The target is a putative alpha/beta hydrolase from Bifidobacterium, or possibly one domain of it. The site is a largely hydrophobic surface made of a beta strand at the start of the chain and the helices around it.

Target sequence: MWVGLSMGGYVILDIQRRHPDAVAGFAMCDTKGDADAPAQRANRVRVAETCESGHTVDPVMHFADATDADSSFKRSEAGKALFSRWIRDQRPEGVAWRQRMAAGRPDLNDQLPLVTVPAAVIGGDRDPFSPPATMRAVADAMTGTDVTYTEIADCGHFSATEHPATVAAALVDLMRRVG

Starting sequence of the 70-residue minibinder: GRKKLTDEQILKIVKKVIKVMVEIIFSSEPVDLSGDDPDIPVEVIEDDNGRVATVYDKDGKPVIVVIAVL

Modelled complex:
Amino acid sequence: MWVGLSMGGYVILDIQRRHPDAVAGFAMCDTKGDADAPAQRANRVRVAETCESGHTVDPVMHFADATDADSSFKRSEAGKALFSRWIRDQRPEGVAWRQRMAAGRPDLNDQLPLVTVPAAVIGGDRDPFSPPATMRAVADAMTGTDVTYTEIADCGHFSATEHPATVAAALVDLMRRVG
Amino acid sequence: GRKKLTDEQILKIVKKVIKVMVEIIFSSEPVDLSGDDPDIPVEVIEDDNGRVATVYDKDGKPVIVVIAVL
Repeated sequence: MWVGLSMGGYVILDIQRRHPDAVAGFAMCDTKGDADAPAQRANRVRVAETCESGHTVDPVMHFADATDADSSFKRSEAGKALFSRWIRDQRPEGVAWRQRMAAGRPDLNDQLPLVTVPAAVIGGDRDPFSPPATMRAVADAMTGTDVTYTEIADCGHFSATEHPATVAAALVDLMRRVG
Repeated sequence: GRKKLTDEQILKIVKKVIKVMVEIIFSSEPVDLSGDDPDIPVEVIEDDNGRVATVYDKDGKPVIVVIAVL
């Protein structure tokens, strides 16, 4: 069984493309199959260049900032501290490399209808990167299987961190369906 | 899918997977995920993208692959 988190969804969709018989179960958790628009790609390259030249993660520190649109966990002092520490602990070169990889992601949504194994789509309703409309579109595209869709109330991009019991229940259900 | 997993086995595996999903994203150091259940080994491979965790069953077959990237 394959579980994709964030950019991990692109990896498991590429496995589906290359080796469709190697997949026994499929979970898309806080992830999607879209390629970035050209403006988003250009921004990721600029962020990567700034991180490298300045030896800094400052260009991505804003992810630790929260607005009224974010989950209560992300707005909390504990959530802000967690995300701030996590980003400050990253190497600028690692951030840059991941930004360029994200900019280069192909659109793999054409693989979703080809999944015939049990599947789950799991996402938070406060996720700015994989919002409910995007996650519902992922689930709706999985026409070859009985996909479950779990939309978690008051949840941001890291659903297993924010609502571990809800994510666990969705994965238990998936594993029972895989066999 | 080749062999039926019991509900007890499923719950143990998912508990480990949740710990993997939480800890391997936010830890700055290699995470020891061997824990209290030696029958559910986890292998973590770190690359430039992030971390890939493979959760195995007692027979050494991969059950779940977790891919965690920013």

The binder lays its first helix against the target's Pro164 to Arg176 stretch, reaches toward the target's Trp86 with a loop, and pairs its third strand with the target's first. All structures and outcomes here are computed predictions, untested by experiment. Each mutant is built on and compared with the best design so far, the parent. Changed residues are always the binder's, and the residues they touch are the target's.

Does phenylalanine in place of Ile67 make the binder stick better? No, predicted binding stays roughly where it was. Both residues hydrogen bond through the backbone to Val3 and Leu5 and touch Val11. The ring trades Gly8 for Trp2, Ile12 and Ile15, so there seems to be room for it but little to gain. Ile67 stays.

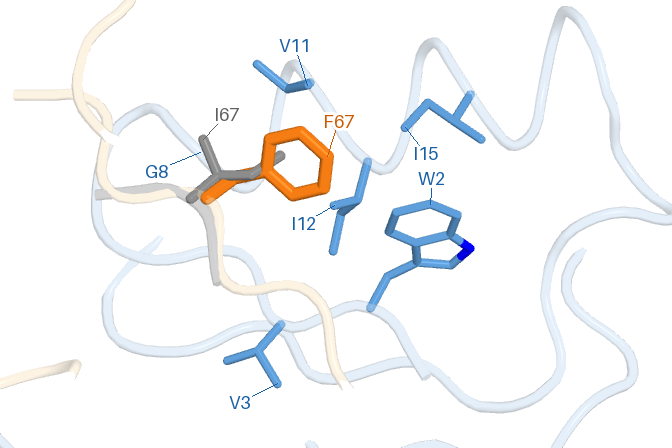
Phenylalanine in place of Ile67 near the target's Trp2, Val11, Ile12 and Ile15, with the old side chain gray, the new one orange and target residues blue. In every panel, a dashed line is a polar contact in that particular model; the description keeps to bonds found in a majority of the models.

Is threonine in place of Ile64 an improvement over the parent? Yes, a predicted improvement. Isoleucine rests on Met1 and Met175, whereas threonine touches Trp2 and forms backbone hydrogen bonds with Met1 and Val3. The binder's Pro62 now bonds to Met1, and its Val63 takes over Met175. The strand appears to slide into a different pairing, which threonine, a good strand former, may suit. This becomes the parent.

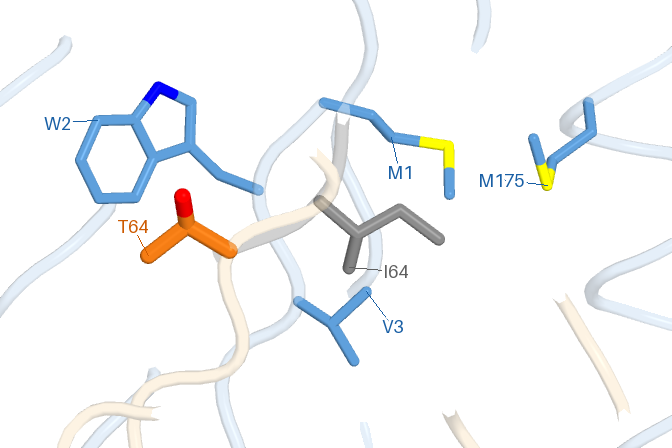
Threonine in place of Ile64, with the target's Met1, Trp2, Val3 and Met175.

What is the verdict on leucine in place of Ile10? Unfavorable, as modelled binding goes down. Either side chain meets Val172, Met175 and Arg176, so the local contacts do not explain it. Farther off, the strand pairing shifts and the binder's Val63 loses Met175. Ile10 is kept.

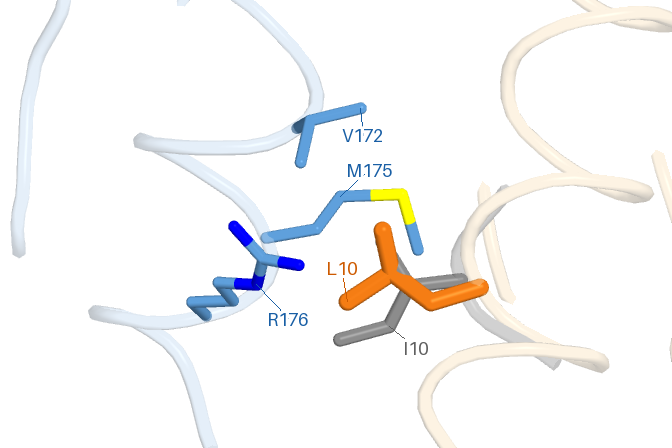
Leucine in place of Ile10, with the target's Val172, Met175 and Arg176.

Do threonine in place of Ile25, asparagine in place of Ser28 and arginine in place of Lys61 together tighten the hold? Yes, they improve predicted binding. Thr25 keeps isoleucine's backbone hydrogen bond to Trp86 and its contact with Phe158. Asn28 touches Asp89, as serine does, and adds Gln90 and a hydrogen bond to the Trp86 backbone. Arg61 bonds to the backbone of Gly179, where lysine has no lasting partner. The new polar links plausibly help, though no single change can be credited. All three carry forward.

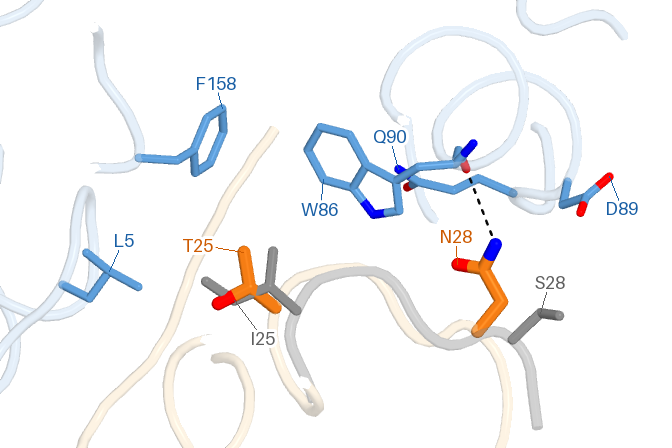
Threonine in place of Ile25 and asparagine in place of Ser28, with the target's Trp86, Asp89, Gln90 and Phe158.

Does phenylalanine in place of Ile18 improve on this parent? No, it is predicted to be a large step backward. Isoleucine nestles against Pro164, Val167 and Ala168. The ring keeps Pro164 and reaches Ala160 but loses the other two, suggesting it is too bulky for this patch. Ile18 remains.

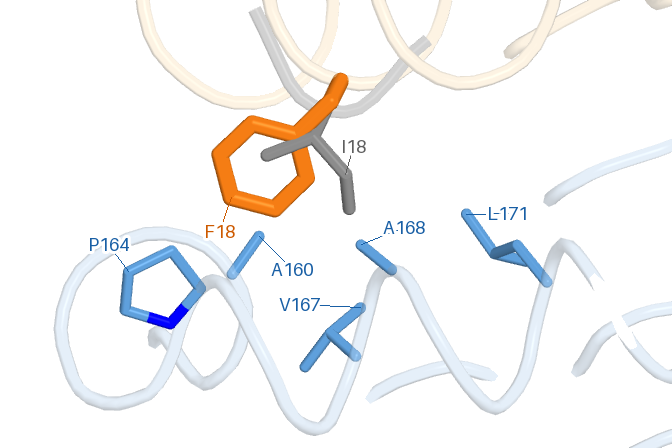
Phenylalanine in place of Ile18, with the target's Ala160, Pro164, Val167 and Ala168.

How do glutamate in place of Leu11, aspartate in place of Thr25 and tyrosine in place of Val63 fare together? Poorly, with predicted binding falling steeply. Glu11 swaps a faint contact with Val172 for a salt bridge to Arg176. Asp25 keeps the Trp86 bond but loses Phe158. Tyr63 bonds to the Met1 backbone but gives up valine's packing against Met1 and Met175, and the binder's Val65 and Val66 shed contacts too. Lost hydrophobic packing is a plausible cause, and the trio is dropped.

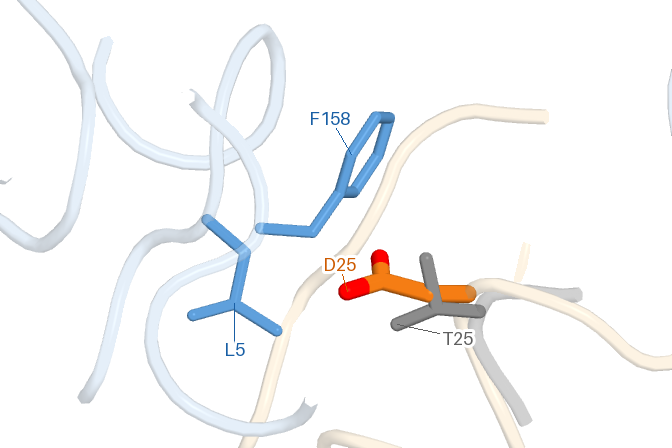
Aspartate in place of Thr25, with the target's Leu5 and Phe158.

Does proline in place of Ala68 strengthen binding? No, it weakens it in the model. Proline touches Ser6 and Met7, but alanine's backbone hydrogen bond with Met7 is gone. Proline has no amide hydrogen and restricts the backbone, both likely handicaps in a paired strand. Ala68 stays.

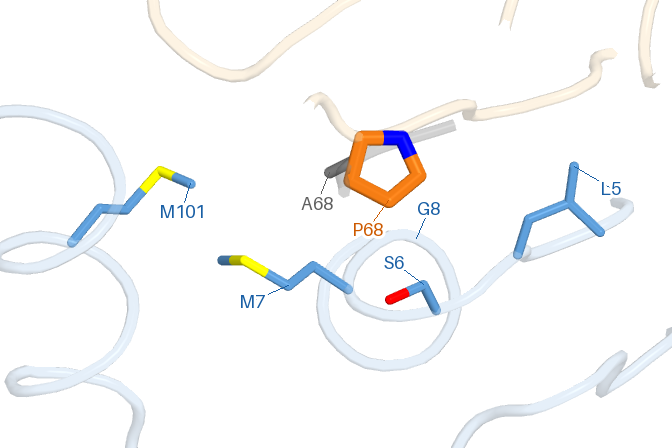
Proline in place of Ala68, with the target's Leu5, Ser6, Met7 and Gly8.

Is threonine in place of Asp47 a step up from the parent? Yes, the prediction improves. Neither residue makes lasting contact with the target from this loop, so the effect is presumably indirect. The binder's Leu5 gains Met175, its Leu11 settles on Val172, and its Val63 takes over the backbone bond to Met1 from Pro62 and Thr64. This mutant is the new parent.

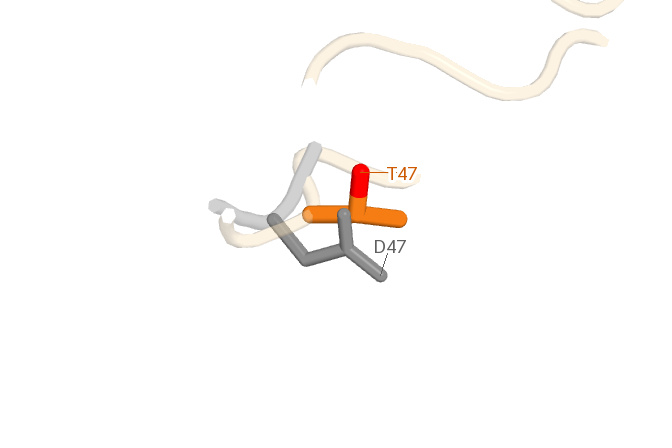
Threonine in place of Asp47, with no target residue near enough to draw.

What should we make of asparagine in place of Ile10 with phenylalanine in place of both Val14 and Ile18? The set is very unfavorable for predicted binding, and the model cannot place the binder reliably. In the parent, these residues cover the target's helix from Pro164 to Arg176, with Val14 against Ala168, Leu171 and Val172. One polar side chain and two large rings probably spoil that fit, and Phe18 already fares badly alone. None is kept.

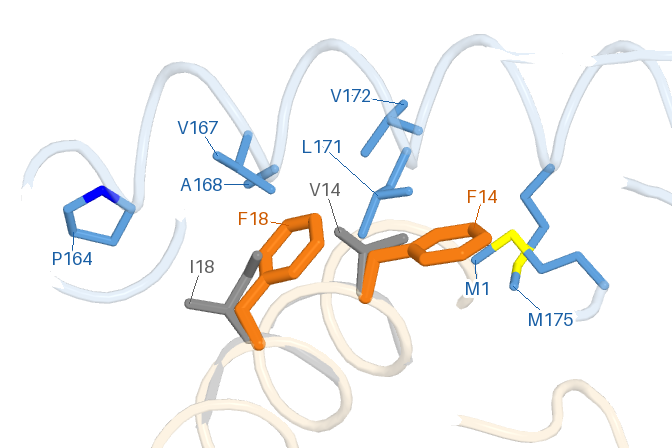
Phenylalanine in place of Val14 and Ile18, overlaid on the parent's pose beside the target's Pro164, Val167, Ala168, Leu171 and Val172.

Do tryptophan in place of Asp7, glutamine in place of Ile18 and methionine in place of Val66 help the binder stick? No, predicted binding is far worse, with no trustworthy pose. Tryptophan cannot form Asp7's salt bridge to Arg176, glutamine brings a polar group to Ile18's hydrophobic patch, and methionine is longer than the valine that rests on Leu5. Any of these could contribute, and the parent stands.

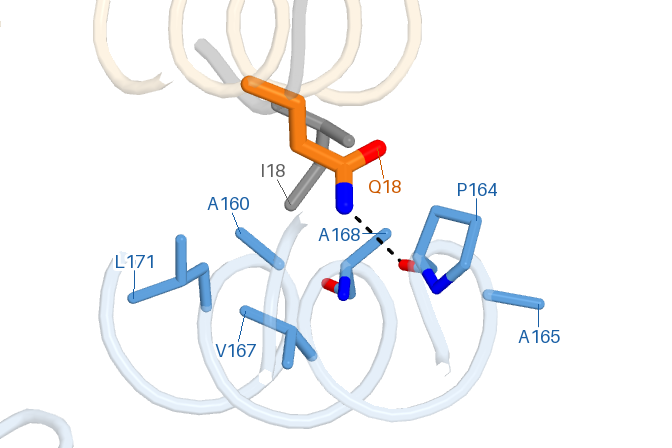
Glutamine in place of Ile18, with the target's Pro164, Val167 and Ala168.

Is a mutant with tryptophan in place of Ile13, tyrosine in place of Val14 and methionine in place of Thr64 an advance? No, it is a large predicted setback, and its position on the target is uncertain. In the parent, Ile13 touches Met175, Val14 sits against Ala168, Leu171 and Val172, and Thr64 touches Met1. Adjacent aromatics may crowd the helices apart, but their effect cannot be separated from that of Met64. All three are discarded.

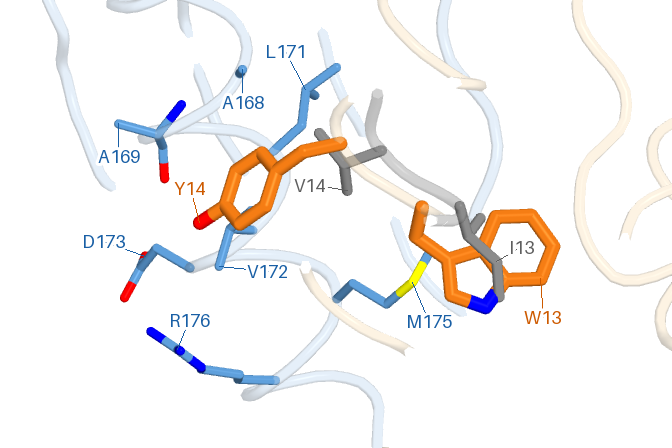
Tryptophan in place of Ile13 and tyrosine in place of Val14, overlaid on the parent's pose beside the target's Ala168, Leu171, Val172 and Met175.

What is the verdict on proline in place of Val69? Unfavorable, with computed binding going down. Valine hydrogen bonds to the Met7 backbone and lies against Met7, Gly8 and Met101. Proline loses all of that and touches only Trp86, probably because it cannot continue the strand pairing. Val69 stays.

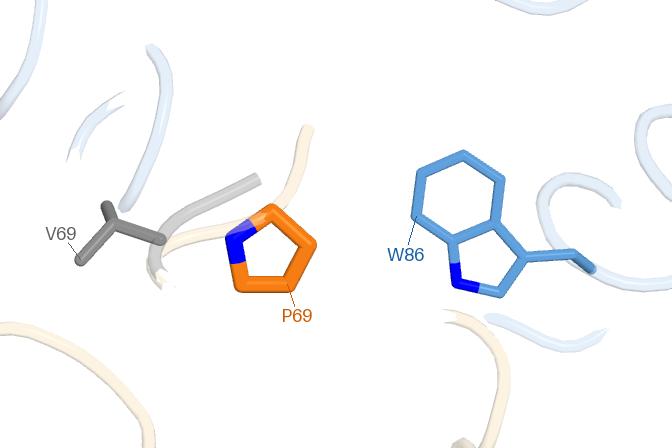
Proline in place of Val69 near the target's Trp86, with the parent overlaid on the mutant's pose.

Does methionine in place of Val69 make the binder hold on better? No, predicted binding hardly moves. Methionine preserves valine's backbone bond and packing, and adds Val11. Set beside proline, this suggests that keeping those interactions matters more than extra reach. The parent is unchanged.

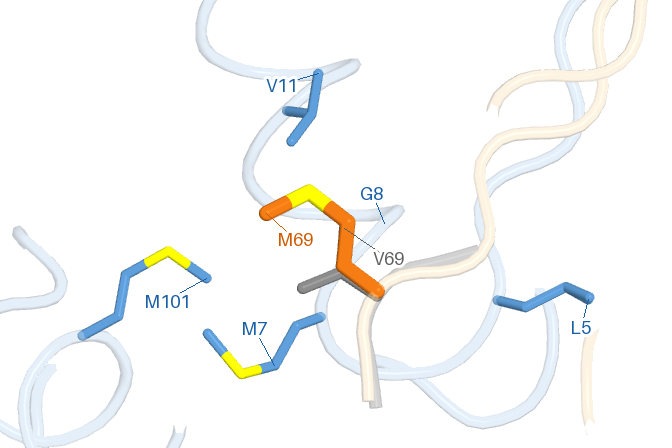
Methionine in place of Val69, with the target's Met7, Gly8, Val11 and Met101.

Is glutamate in place of Leu11, on its own, an improvement? No, it is predicted to be on par. A salt bridge to Arg176 replaces the contact with Val172, apparently an even trade. Although the parent differs, this hints that the earlier loss with Glu11 owes more to Asp25, Tyr63 or the combination. Leu11 is retained.

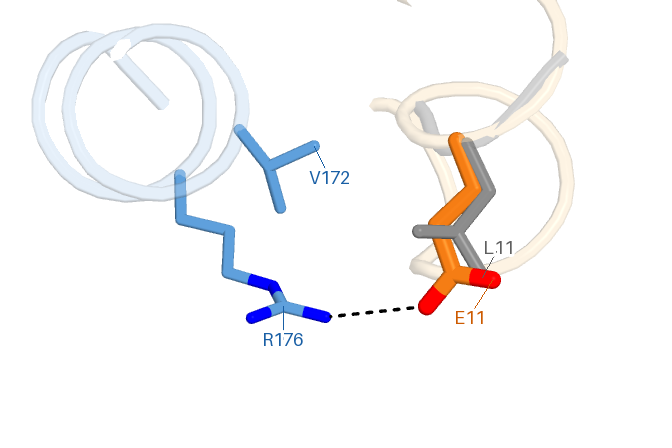
Glutamate in place of Leu11, with the target's Val172 and Arg176.

How does glutamate in place of Gln9 rate? Neutral, since modelled binding is flat. Neither side chain engages the target consistently, so the added charge seems to have nothing to act on. Gln9 stays.

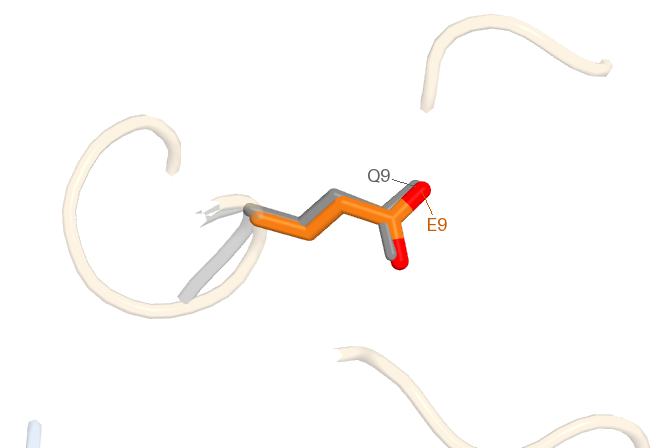
Glutamate in place of Gln9, with no target residue within drawing range.

Does isoleucine in place of Gly50 improve the grip? No, it makes predicted binding worse. Neither residue has a steady partner on the target, but the binder's Asn28, Asp48 and Ile67 lose contacts while its Met21, Val66 and Leu70 gain some. Glycine may allow a loop shape that a branched side chain resists. Gly50 is kept.

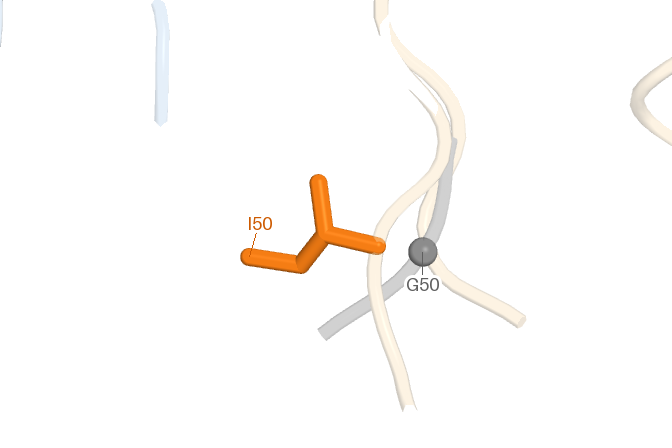
Isoleucine in place of Gly50, with no target residue close enough to show.

The best design overall carries Thr25, Asn28, Thr47, Arg61 and Thr64. It is predicted to bind far better than the start, with a confidently modelled interface.

Final sequence: GRKKLTDEQILKIVKKVIKVMVEITFSNEPVDLSGDDPDIPVEVIETDNGRVATVYDKDGRPVTVVIAVL

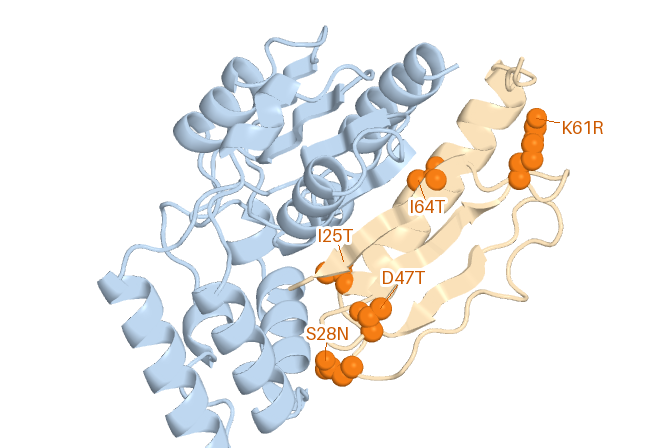
The final complex, with the target pale blue, the binder pale orange and side chains that differ from the start as orange spheres.

For this target, the predictions favor compact, branched hydrophobic residues at binder positions 10, 14 and 18, facing the target's Pro164 to Arg176 helix. Even leucine at 10 loses ground, and every mutant with an aromatic at 14 or 18 fares far worse, though only Phe18 is tried alone. The binder's Asp7 pairs with the target's Arg176, while position 11 accepts leucine or glutamate. Near the target's Trp86, the favored design has Thr25 and Asn28 making hydrogen bonds and Phe26 lying among hydrophobic side chains.

The predictions also favor an unbroken strand from binder position 63 to 69, paired with the target's opening residues, with threonine over isoleucine at 64. Larger hydrophobic residues are tolerated at 67 and 69 without benefit, and proline is best avoided at 68 and 69. The neighboring loop counts too, even at positions that do not touch the target: the model prefers threonine to aspartate at 47 and glycine to isoleucine at 50.